A site that mixes greasy side chains, charged arginines and exposed backbone poses a problem of chemical trade-offs. A binder gains by covering the nonpolar surface, but each polar group it buries along the way loses water and needs a new partner. Here that site spans strands, loops and a helix of a type II toxin-antitoxin system PemK/MazF family toxin from Nitrobacteraceae.

The target: MRAGDYVRCNFPFREVAGPGPSAHIVICIGTGRVADRAYAVVVYTSSRVSFEGSRRPRQQLYVDQPQAGLLGQKKPFVIDASRVARLPINRDYFPDLRDGSVPTRGQDPRCARAVVDRIRDLIAEGFVVVPVDLTTPPKSSG

The starting design, a 66-residue minibinder: GIIIVLAPDLAPFNVDSDGNPIDLTLEEGEAIFAERKAAGLSEREIYLELFDPDRLRELLREHRAR

Predicted complex (target, then binder):
């Protein structure tokens, strides 16, 4: 897996440690290692394109139908630059992982760079980074 | 607005100008963050540096040269 790869990912919910209940397409914006343990930084994508033109939230990068078509997608989608995760590269988070490799659904390294640039712009514009520790179990409510 | 980062350690959020990942360890990311904070930068200023690929590469090279 490399930056620019679109992959299926059990992307976590904000409030819940561990893999999400179903796979979503994400774009990888970076990878790394700690000792022999590989990680990927991935950003959420959504087919729910509910805003048009200048009314689209600043965190949403729009991928139009022609560009989505180059990635094998029939519909336009958005990349939500406000939903970022750093995940171990394992089958719990990347269900299609086989023989140390995650199959890509498309590759767009320039888009991965654009996502990083948008995150930086959002921070400069006043967006607050809220880190969430995925290794801490959620508190029991009852 | 807010940006939610799920797993807040500083392992690679960035790619270089060619789209290749900038390879750093979690320990390196945490150390760089702490060094910049001790130098007087706010958390916002530090995140702006870490999401700037050229700046992150410079900080990483300086850190590894020690």

All structures and binding outcomes here are computed, not measured. Each mutant is made from the template, meaning the best design so far, and compared with it. Residues belong to the binder unless marked as the target's.

## Mutant 1: G1Q, I2E, D9V, V15W

Do G1Q, I2E, D9V and V15W reduce affinity for the target? No, predicted affinity seems to increase, and a credible bound structure appears where the start has none.

Q1 lies against target F127 and forms a backbone hydrogen bond with target V128. In the binder's strand, E2 makes a salt bridge to target R14. In the following loop, W15 covers target A3, A112 and R113, while V9 only grazes target P131. Charge pairing and added burial may both help, but no swap can be credited alone. This mutant becomes the template.

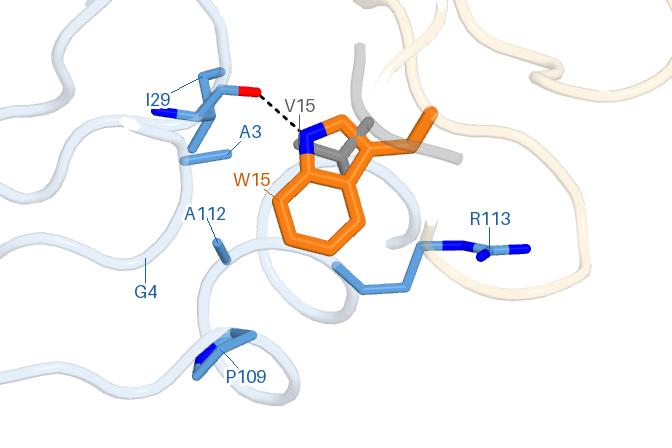
V15W near target A3, A112 and R113, with the old side chain gray, the new one orange and target residues blue. These views use one predicted model apiece and draw its polar contacts as dashes; only those that persist from model to model count as bonds in the text.

## Mutant 2: F13P

Would F13P make a stronger or a weaker candidate? Much stronger, the prediction suggests.

Phenylalanine at this loop position touches target I29, V41 and V116. Proline keeps only the last of these, and F51 also loses target I123, so the contacts do not explain the gain. Proline restricts the backbone and may hold the loop in a shape suited to the site. The swap joins the template.

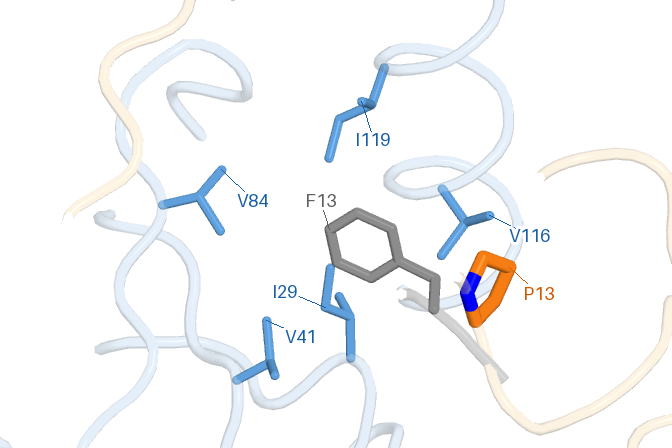
F13P beside target I29, V41 and V116.

## Mutant 3: L10F

Is L10F worth synthesizing if the goal is tighter binding? No, it is predicted to bind far worse.

L10 reaches from the loop to target V129, whereas phenylalanine merely brushes target V84. Although P8 gains target D133, L26 loses target G32 and Y39, and the salt bridge from E30 to target R86 breaks. The flat ring probably fits poorly where branched leucine sits, disturbing contacts further away. The template keeps L10.

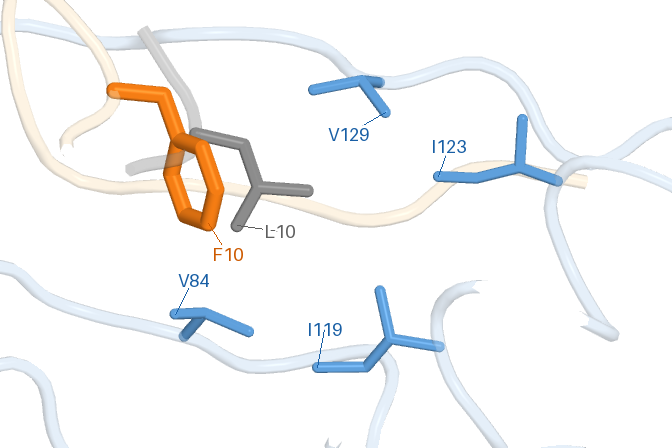
L10F among target V84, I119, I123 and V129.

## Mutant 4: L26Y

In terms of binding, is L26Y an improvement or a regression? A predicted improvement.

In the first helix, L26 already contacts target G32, R33, V34, Y39 and R86. Tyrosine retains these, reaches target T31 and V41, and hydrogen bonds to the backbone of target T31 and G32. A ring with a polar tip seems to suit a patch offering both nonpolar surface and free backbone groups. W15 loses touch with target V116, but Y26 is carried forward.

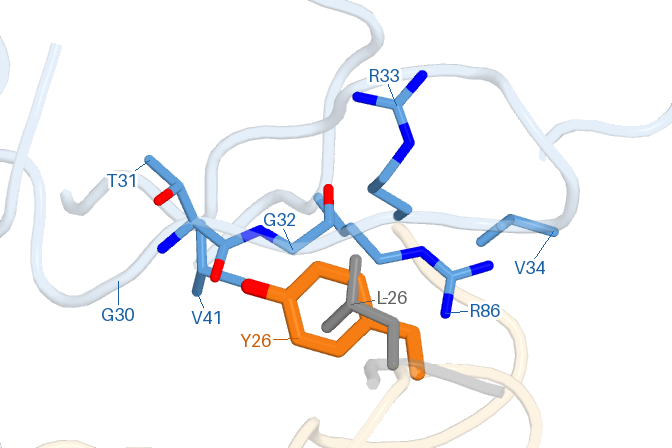
L26Y with target T31, G32, V34, V41 and R86.

## Mutant 5: I3T, L6E, V9E, Y26E

Is binding better after I3T, L6E, V9E and Y26E, or not? It is predicted to be far worse, with no reliable bound arrangement.

In the template, I3 sits against target L122, F127 and V129, and L6 against target P12, A85, V132 and L134. Threonine offers less nonpolar surface, while glutamates at 6 and 26 would be costly to bury. V9 has little contact to lose. The individual effects cannot be separated, and the template stands.

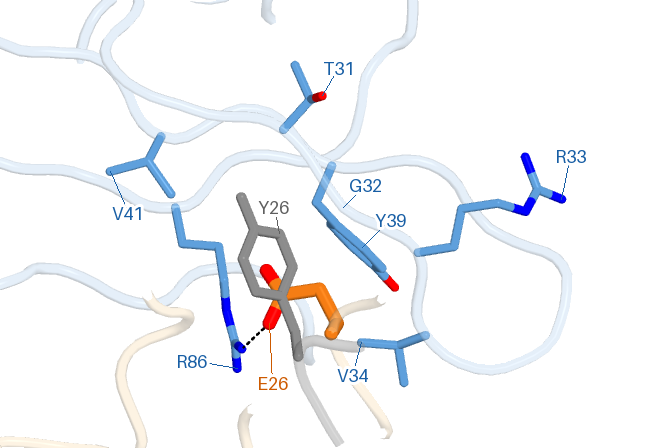
Y26E with target T31, G32, Y39 and R86.

## Mutant 6: Y26R

Does Y26R reduce affinity? Yes, modelled affinity drops sharply.

Arginine gives up tyrosine's packing and hydrogen bonds for a salt bridge to target D133, and the binder shifts. N14 trades its hydrogen bond to target T31 for one to target Y39, and L10 leaves target V129. A new ion pair apparently cannot repay the loss of a well-seated ring. Y26 stays.

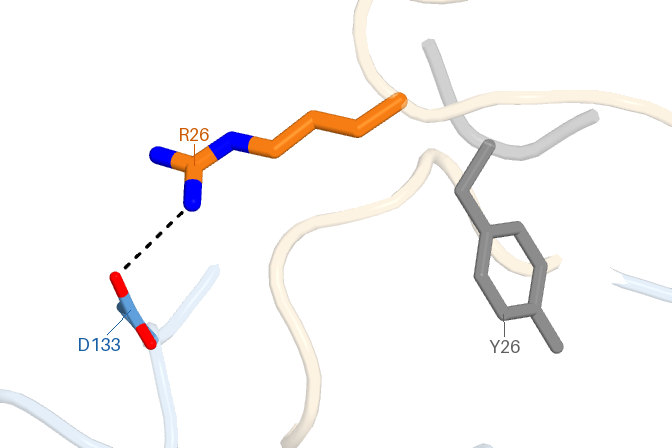
Y26R near target D133, with the old binder laid onto the new pose.

## Mutant 7: Q1M, I3N, L6A, E27D

Would Q1M, I3N, L6A and E27D give a stronger or a weaker candidate? Far weaker by prediction, and no convincing complex forms.

Asparagine puts a polar amide in I3's greasy surroundings, and alanine removes most of the side chain that meets target P12 and V132. The other swaps alter residues that touch target F127 (Q1) and target V34 and A35 (E27). Lost strand packing is a plausible cause, though not an isolated one. None of the swaps is kept.

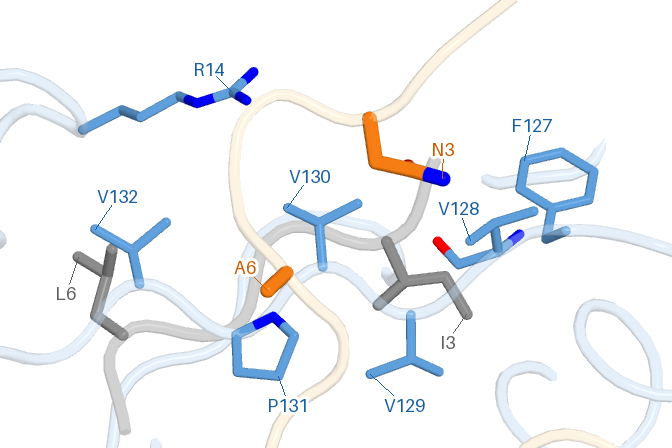
I3N and L6A near target F127, V129 and V132, with the mutant laid onto the earlier pose.

## Mutant 8: V5F, L10D, D16Y, R44V

Is a mutant with V5F, L10D, D16Y and R44V worth making for tighter binding? No, it is expected to bind much worse.

The binder moves, with F5 finding target V84 and R86, and Y16 finding target G32 and R33. However, D10 holds no lasting contact, V44 lacks arginine's hydrogen bonds to the backbone of target I123 and A124, and P13 leaves target V116. The new aromatic contacts seem not to offset these losses. The template is unchanged.

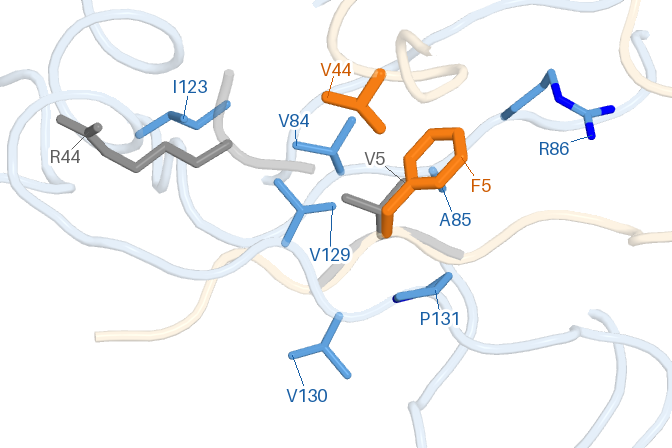
V5F and R44V with target V84, R86, I123 and V129.

## Mutant 9: L6W

Is L6W an improvement or a regression over the template? An improvement in computed binding.

Tryptophan preserves leucine's contacts and the strand's backbone hydrogen bonds to target V84 and R86, then extends to target F11, F13, R14 and R83. This suggests a broad hollow that leucine only partly fills. Nearby, V5, A7 and L10 gain contacts, while I4 loses target V130. W6 enters the template.

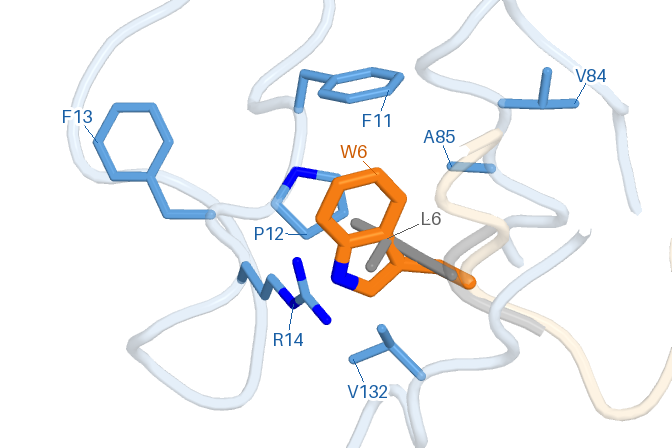
L6W beside target F11, P12, F13 and R14.

## Mutant 10: I3R

Is binding better after I3R, or not? Not at all; the prediction is far worse, and the binder has no dependable placement.

I3 nestles among target S82, L122, I123, F127 and V129 while its backbone pairs with target V128 and V130. Arginine brings length and charge to this mostly nonpolar pocket, probably upsetting the strand pairing too. I3 is retained.

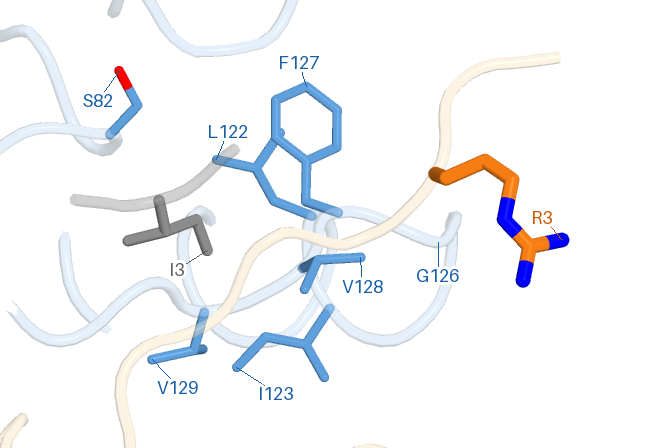
I3R near target L122, I123 and F127, with the mutant laid onto the earlier pose.

## Mutant 11: I3Q

Does I3Q lower affinity? Yes, predicted affinity falls steeply, again without a trustworthy complex.

Glutamine is neutral, so charge cannot be the only difficulty at this position. Its amide likely finds few partners among target L122, F127 and V129, and it lacks the beta branching that makes isoleucine comfortable in a strand. The template keeps I3.

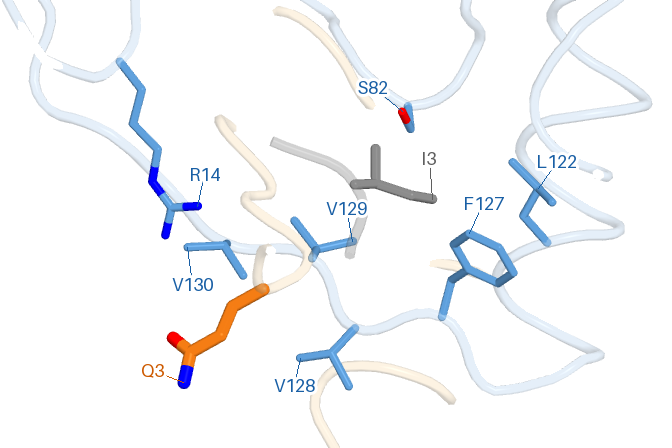
I3Q near target S82, F127 and V129, with the mutant laid onto the earlier pose.

## Mutant 12: Y47F

Would Y47F be a stronger or a weaker candidate? Much weaker, according to the computation.

Both rings reach from the second helix to target I123 and V129, so the local contacts offer no explanation. Elsewhere, I3 loses target V129, L10 loses target V84, and Y26 loses its hydrogen bond to target T31. The hydroxyl may support the binder's own shape, but that is conjecture. Y47 stays.

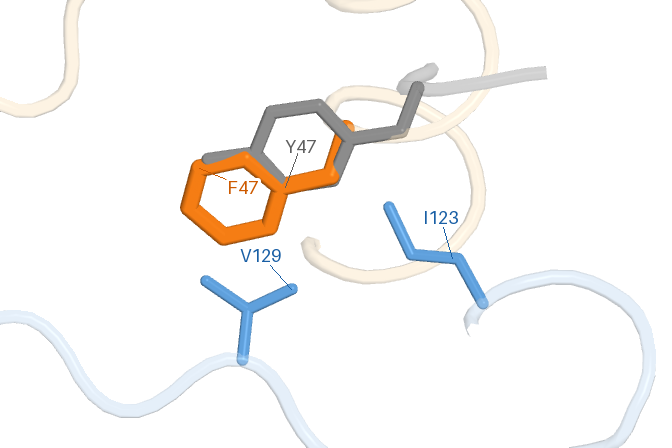
Y47F beside target I123 and V129.

## Mutant 13: I4T, A7V, P13Q, R44G

Does the combination of I4T, A7V, P13Q and R44G merit synthesis? No, predicted binding is far worse, and no well-defined complex emerges.

In the template, I4 and A7 lean on target R14 and R86 respectively, P13 meets target V116, and R44 hydrogen bonds to the end of the target helix. Glutamine may loosen the loop, and glycine both removes R44's side chain and tends to destabilize helices. Any of the swaps could contribute, and all are discarded.

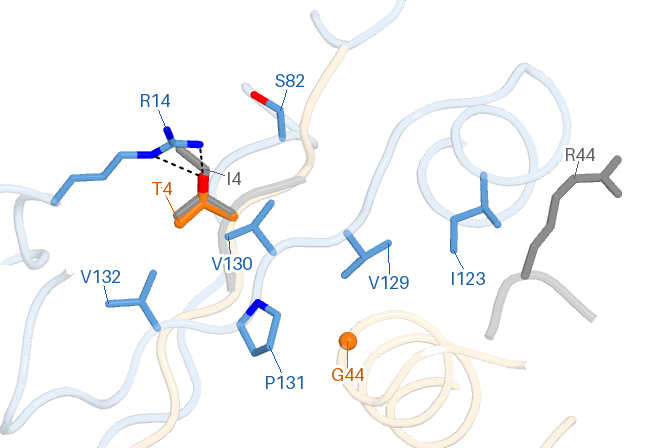
I4T and R44G with target R14, S82 and I123.

## Mutant 14: E2S, I3M, E27V, D52L

Are E2S, I3M, E27V and D52L together an improvement or a regression? A large predicted regression, leaving the binder's position uncertain.

Serine cannot reproduce E2's salt bridge to target R14, and methionine, though nonpolar, is more flexible than I3 and unbranched. E27 touches target V34 and hydrogen bonds to the backbone of target A35, while D52 has no consistent target partner. The blame cannot be apportioned, and the template holds.

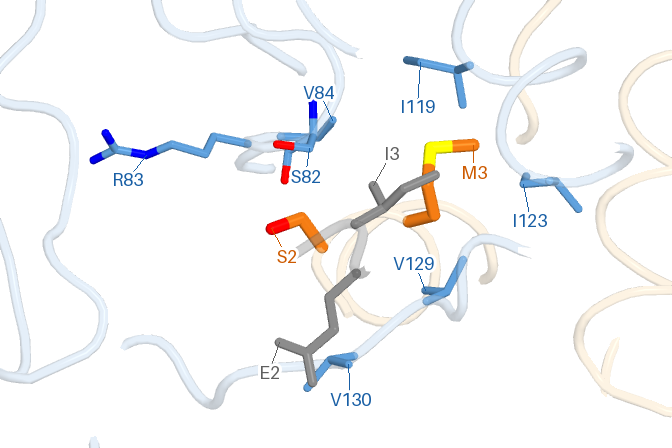
I3M and E2S near target S82, V129 and V130, with the mutant laid onto the earlier pose.

## Mutant 15: L10F

With W6 and Y26 now present, is binding better after L10F? No, it is again predicted to be far worse.

Phenylalanine keeps target V84 but loses target V129. Although N14 gains packing against target T31, W15 and Y26 lose their hydrogen bonds to the backbone of target I29, T31 and G32. The same result in two templates suggests that this spot poorly accommodates a ring. L10 remains.

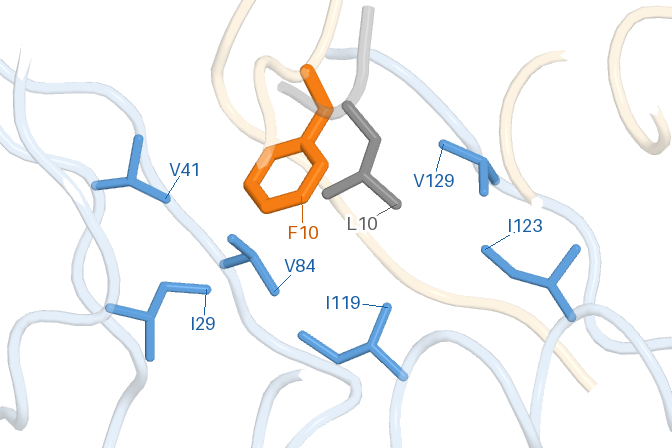
L10F with target I29, V41, V84 and V129.

## Mutant 16: W6L, W15V, Y26L, L48I

Do W6L, W15V, Y26L and L48I reduce affinity? Yes, computed affinity decreases greatly.

L6 no longer reaches target F13, R14 or R83, V15 loses target A112 and V116, and L26 lacks the hydrogen bonds to target T31 and G32. In the second helix, I48 loses target I123. The result agrees with the earlier single swaps at 6 and 26, but does not isolate the effects at 15 or 48. The template is kept.

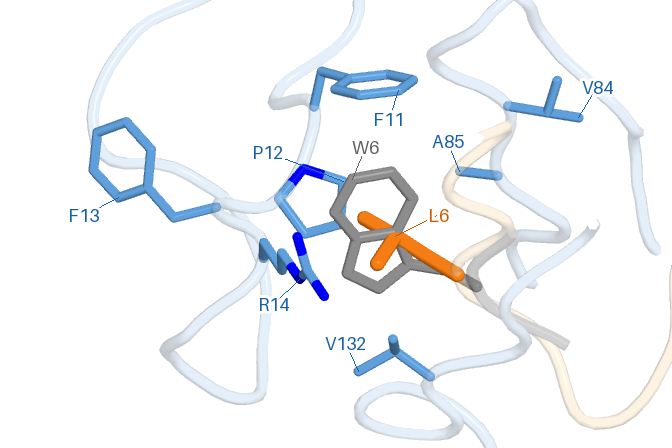
W6L beside target F11, P12, F13 and R14.

## What the target asks of a binder

The best design is mutant 9, which carries G1Q, I2E, L6W, D9V, F13P, V15W and L26Y and is predicted to bind far better than the start.

Its sequence: QEIIVWAPVLAPPNWDSDGNPIDLTYEEGEAIFAERKAAGLSEREIYLELFDPDRLRELLREHRAR

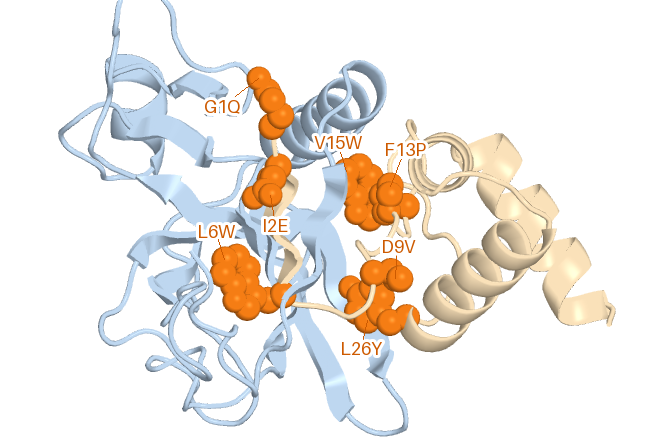
The final complex, with the target pale blue, the binder pale orange and side chains that differ from the start as orange spheres.

The predictions favor an N-terminal strand whose backbone pairs with target V128 to V132 on one side and target S82 to R86 on the other. That strand does best with nonpolar, branched isoleucine at 3 and a broad tryptophan at 6. Beyond it, they favor leucine at 10, proline at 13, a tyrosine at 26 that both packs and hydrogen bonds, and tyrosine at 47.

W15, the salt bridges from E2 and E30 to target R14 and R86, and the contacts of R44, L48 and F51 with the target helix complete the modelled interface, though none is tested alone. The predictions argue against polar or charged side chains at 3, arginine at 26, and phenylalanine at 10, 13 or 47. Added bulk is favored where it extends a residue's contacts while preserving those it already makes.